Substitutions in a minibinder against a PRC-barrel domain-containing protein

An arginine on one strand of the target, a PRC-barrel domain-containing protein, draws glutamate and serine side chains from a helical, 66-residue minibinder. The rest of the site mixes hydrophobic strand residues with cysteines and acidic groups.

Target sequence: MRFCDLTEKEVINVCDCKCLGNVHDLDIDECDGTIRALIVPGPGKWFGCFCREFELFIPWCKIVRIGPDIILVDIDEKEAKHKV

Starting binder: SPSPEAIKAAKEIVRSIRSPEEFYELMRHFSPKQRRAVLREALERIPRNAPELEFLRRAIREALAQ

That arginine is target Arg65, which meets Glu12, Ser16 and Glu22 of the starting binder. All structures here are predicted, and every change in binding is computed from them rather than measured. Each mutant carries one binder substitution and is compared with the reference, the best design up to that point.

1. What does His29Ile do in the second helix? It is computed to be strongly unfavorable. Histidine rests against target Val64 and hydrogen-bonds to target Asp74, whereas the mutant cannot be placed reliably on the target. A branched side chain may fit poorly where a flat ring lies.

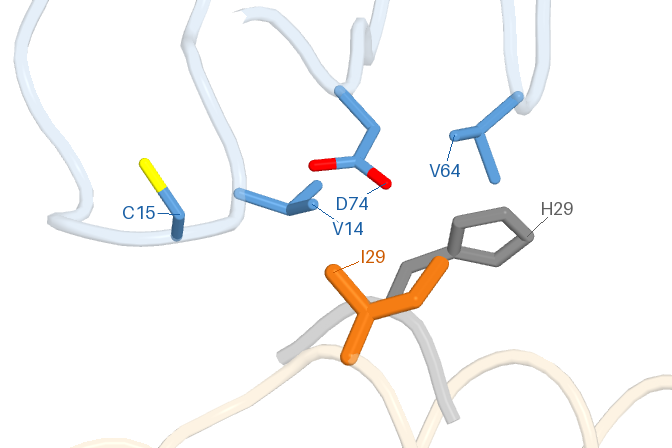
His29Ile, with the old side chain in gray, the new one in orange, and target Val14, Cys15, Val64 and Asp74 in blue. In every panel, a dashed line is a polar contact in that particular model; some don't hold up in repeat predictions, and the text doesn't count them.

2. How does Ser31Pro fare in the loop after that helix? It is computed to be strongly favorable and becomes the reference. Serine's hydrogen bond to the backbone of target Cys15 gives way to proline packing against that residue, which binder Gln34 now reaches too. Proline restricts the backbone and may hold the loop in a suitable shape.

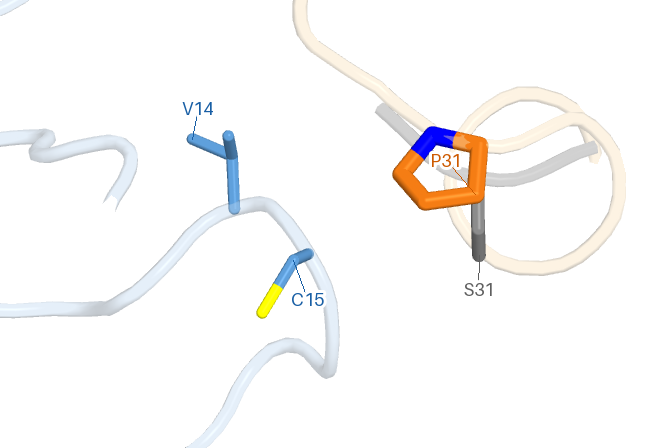
Ser31Pro beside target Val14 and Cys15.

3. What follows from Lys8Met in the first helix? The substitution is computed to be unfavorable. Lysine forms a salt bridge with target Glu10 and leans on Ile12. Methionine touches both, plus target Ile70, but the added packing apparently cannot replace the charge pair.

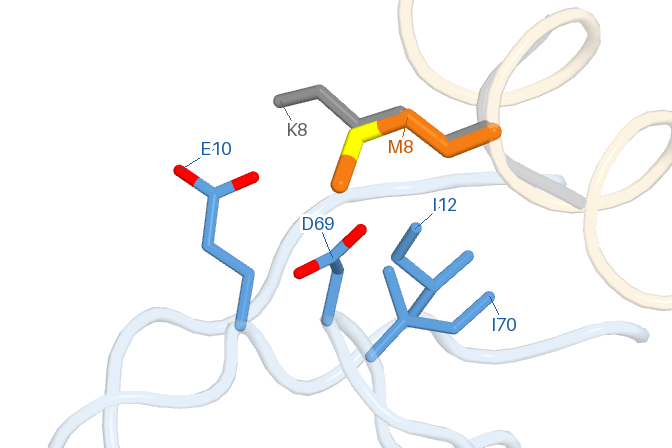
Lys8Met with target Glu10, Ile12, Asp69 and Ile70.

4. Does His29Phe make a difference? It is computed to be about neutral, so the reference stays. Phenylalanine keeps the contact with target Val64 but loses the hydrogen bond to Asp74, and binder Glu12 loses its salt bridge to target Arg65. Set beside the isoleucine mutant, this suggests that the ring matters more than the hydrogen bond.

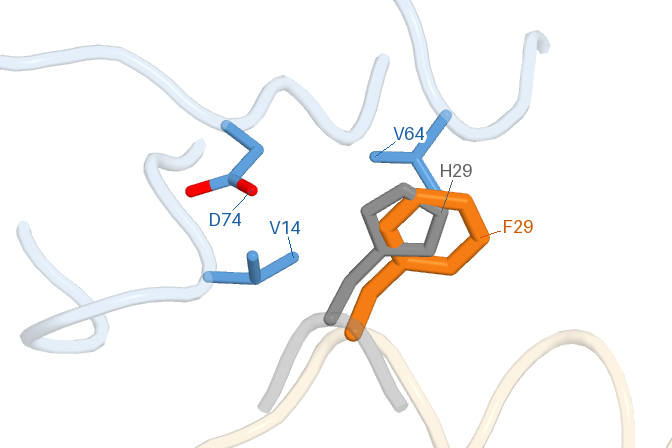
His29Phe near target Val14, Val64 and Asp74.

5. What about Gln34Met in the third helix? This mutant is computed to be unfavorable. Glutamine lies along target Cys15, Asp16 and Cys17, while methionine misses Cys15. A polar amide may suit this partly acidic stretch better than a thioether.

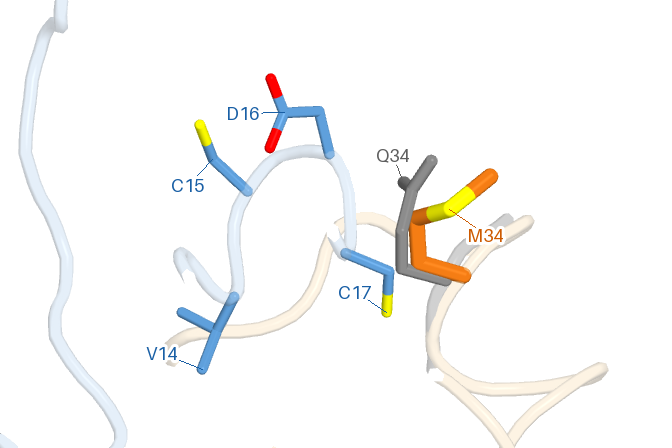
Gln34Met alongside target Val14, Cys15, Asp16 and Cys17.

6. And Gln34Arg at the same position? Arginine is computed to be strongly unfavorable. It too misses target Cys15, and it touches Asp16 without forming a salt bridge. Target Arg65 also loses its salt bridge with binder Glu12 and its backbone hydrogen bond with binder Ser16, so the longer side chain may shift the whole binder.

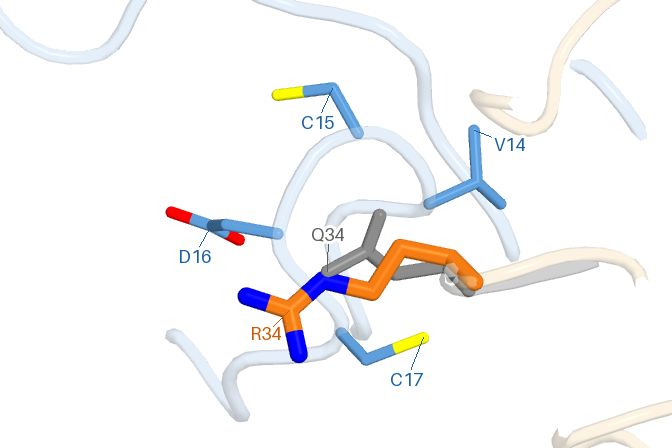
Gln34Arg with target Val14, Cys15, Asp16 and Cys17.

7. What happens with Phe30Val, in the loop between the second and third helices? It is computed to be highly unfavorable. Phenylalanine presses against target Val14, and with valine no convincing complex emerges. Valine is hydrophobic too, but probably too short to fill the space.

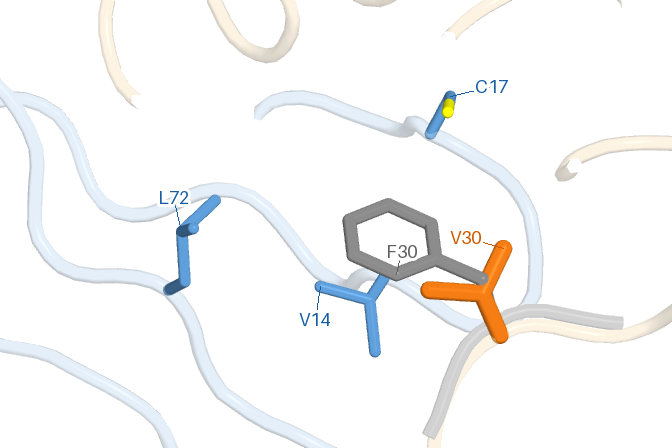
Phe30Val near target Val14, Cys17 and Leu72.

8. How does Phe30Arg compare with the reference? It is also computed to be highly unfavorable. The ring that meets target Val14 is gone, and the binder's placement becomes uncertain. Arginine has length but brings charge to a nonpolar patch, suggesting that the position needs both bulk and hydrophobicity.

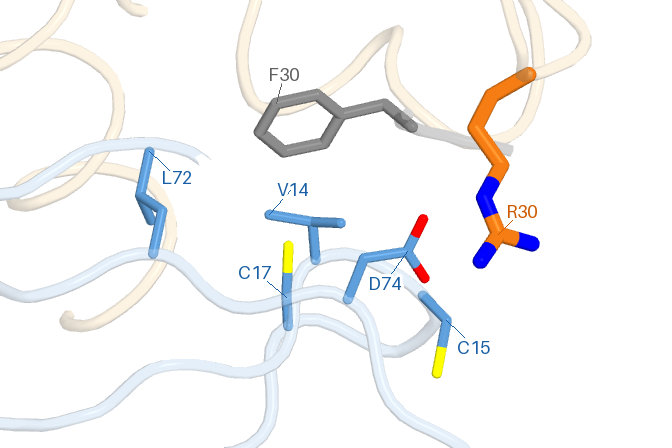
Phe30Arg laid onto the earlier design's pose, with target Val14, Cys15, Cys17, Leu72 and Asp74.

9. What is the effect of Ile17Asp, in the loop after the first helix? The effect is computed to be strongly unfavorable. Isoleucine only grazes target Arg65, and aspartate makes no lasting target contact. Binder Phe30 gains packing against target Cys17, but the backbone hydrogen bond between binder Ser16 and target Arg65 disappears. Isoleucine may serve mainly to shape the loop.

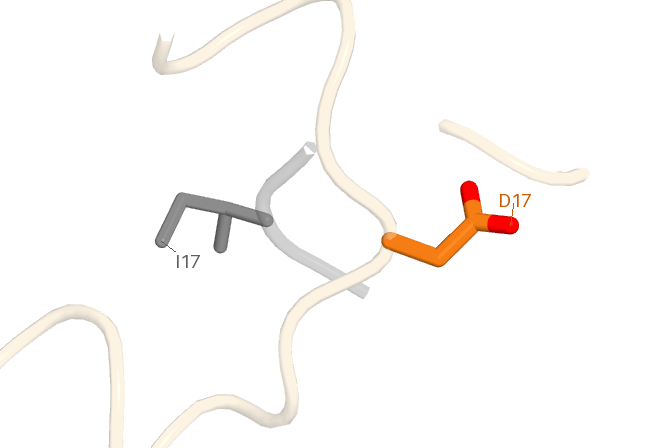
Ile17Asp, with the old binder laid onto the new pose and no target residue close enough to draw.

10. Where does Lys8Ile leave the design? It is computed to be very unfavorable. Lysine's salt bridge with target Glu10 is no longer possible, and no dependable binding arrangement is predicted. Like methionine, isoleucine lacks the charge, and its shorter reach may explain the larger penalty.

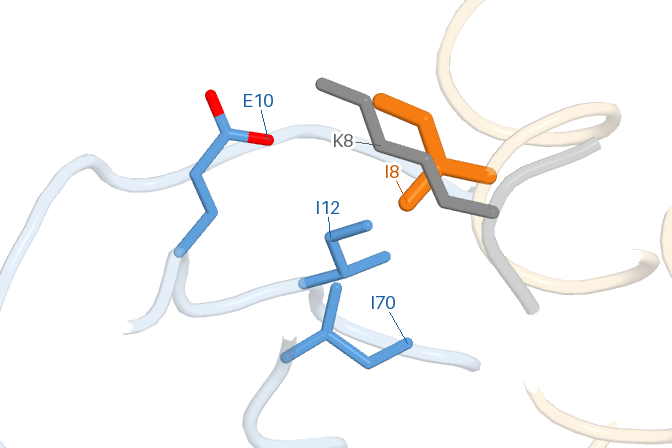
Lys8Ile facing target Glu10, Ile12 and Ile70.

11. What comes of Val38Met in the third helix? Methionine here is computed to be unfavorable. Valine just brushes target Cys17, while methionine finds no stable partner, and binder Gln34 loses touch with target Cys15 and Cys17. The extra length may nudge this helix away.

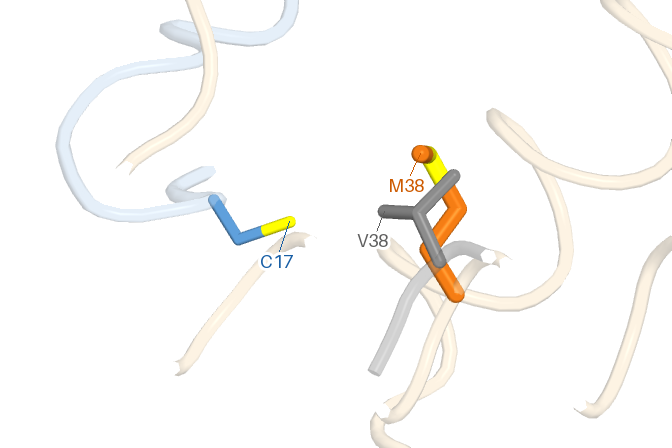
Val38Met near target Cys17.

12. How does Glu12Ala turn out in the first helix? It is computed to be strongly unfavorable. Glutamate pairs with target Arg65 and lies against Ile70, whereas alanine leaves the docking unresolved. Since His29Phe loses that salt bridge at no clear cost, glutamate's packing and wider polar reach probably matter too.

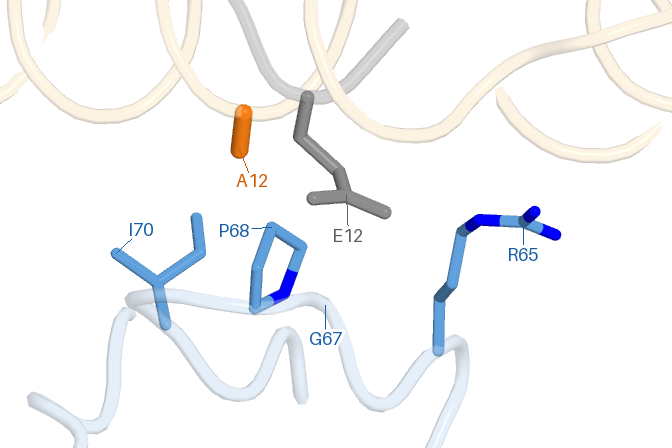
Glu12Ala with target Arg65, Gly67, Pro68 and Ile70.

13. What does Ile17Gln bring? The substitution is computed to be unfavorable. Glutamine skims target Arg65 much as isoleucine does, yet that arginine loses its salt bridge with binder Glu12 and its backbone hydrogen bond with binder Ser16. As with aspartate, a polar residue seems to support the neighboring contacts less well.

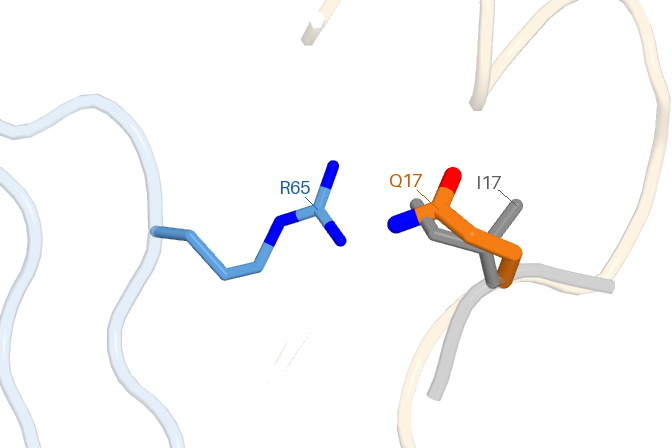
Ile17Gln beside target Arg65.

14. Does Arg15Lys, late in the first helix, change anything? It is computed to be favorable and joins Pro31 in the reference. Both side chains touch target Pro68 and form a salt bridge with Asp69. Elsewhere, binder Glu12 comes close to the like-charged target Asp69, and binder His29 loses its hydrogen bond to target Asp74. These contacts do not explain the gain.

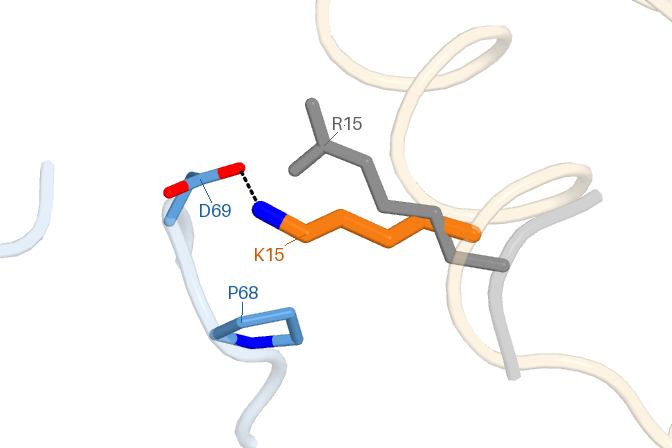
Arg15Lys next to target Pro68 and Asp69.

15. How does Leu26Tyr fare in the second helix? Tyrosine is computed to be highly unfavorable. Leucine sits against target Leu72, while the mutant has no well-defined position on the target. A larger ring with a polar hydroxyl may crowd this hydrophobic spot.

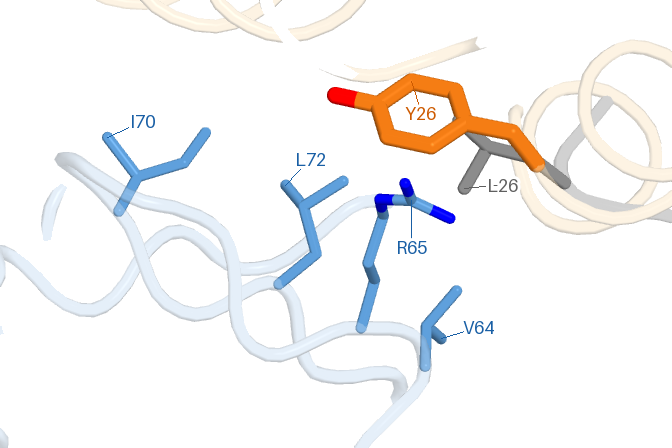
Leu26Tyr with target Val64, Arg65, Ile70 and Leu72.

16. What does Ala9Ile do in the first helix? It is computed to be favorable and is carried into the reference. Alanine scarcely reaches target Ile70, whereas isoleucine nestles among target Ile12, Cys17, Ile70 and Leu72. Binder Ser16 also gains contact with target Pro68. The larger side chain appears to fill a hydrophobic gap.

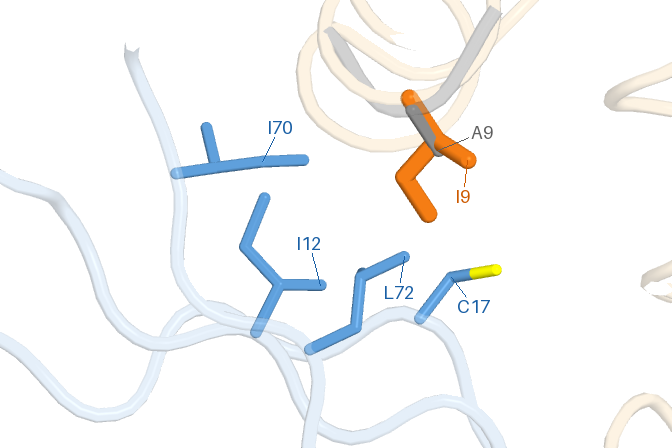
Ala9Ile among target Ile12, Cys17, Ile70 and Leu72.

17. What happens when Glu12Lys reverses a charge? The reversal is computed to be strongly unfavorable. In this reference, glutamate lies against target Gly67, Pro68 and Ile70 and hydrogen-bonds to the backbone of Asp69 and Ile70. Lysine might be expected to suit the nearby acidic Asp69, yet it yields no trustworthy complex. A likely reason is that lysine, like alanine, cannot accept hydrogen bonds with its side chain.

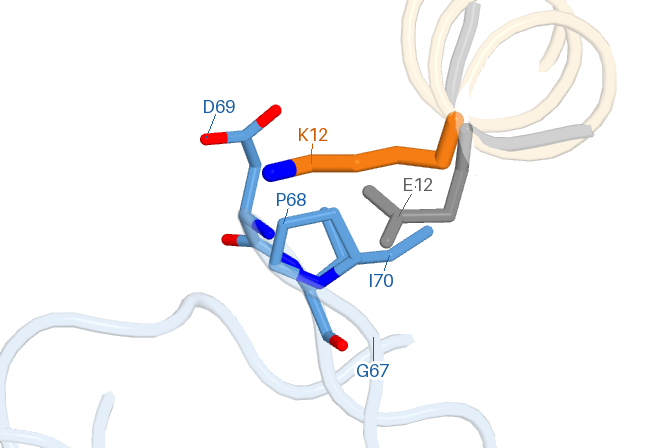
Glu12Lys laid onto the earlier design's pose, with target Gly67, Pro68, Asp69 and Ile70.

18. What about Pro31Phe in the loop? It is computed to be unfavorable. Phenylalanine still touches target Cys15, and binder Leu26 and Phe30 gain contact with target Leu72 and Cys17, respectively. However, binder Ile9 parts from target Cys17 and Ile70, suggesting that the binder seats differently without the rigid proline.

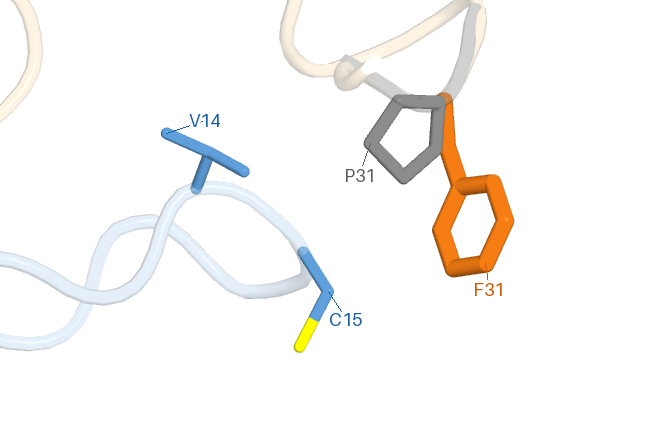
Pro31Phe beside target Val14 and Cys15.

The best design overall is mutant 16, which combines Ser31Pro, Arg15Lys and Ala9Ile. Relative to the start, the combination is computed to be strongly favorable, and its interface is predicted with confidence.

Final binder: SPSPEAIKIAKEIVKSIRSPEEFYELMRHFPPKQRRAVLREALERIPRNAPELEFLRRAIREALAQ

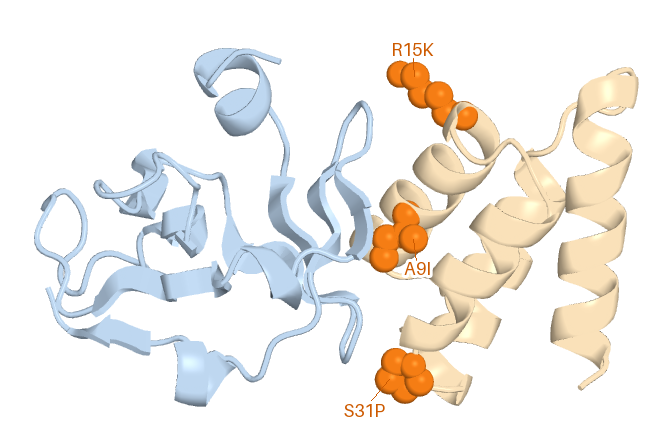
The whole final complex, with the target in pale blue, the binder in pale orange, and the substituted Ile9, Lys15 and Pro31 side chains as orange spheres.

What, then, does this target want from a binder? The predictions favor closely fitted nonpolar side chains: Ile9 in the patch around target Ile12 and Ile70, Leu26 near target Leu72, Phe30 on target Val14 and a rigid Pro31 on target Cys15. Binder position 29 does best with a flat ring against target Val64, and position 34 with glutamine along target Cys15 to Cys17.

Around this core, they favor Lys8 opposite target Glu10, Lys15 opposite target Asp69, and Glu12 reaching the backbone of target Asp69 and Ile70. Binder Ser16 and Glu22 hold target Arg65, and binder Glu5 lies on target Ile12, Cys17 and Cys19, though no mutant tests these binder positions. The predictions argue against removing the charge at binder position 8 or 12, shrinking or charging Phe30, making Ile17 polar, and putting bulkier or longer side chains at 26, 31, 34 or 38.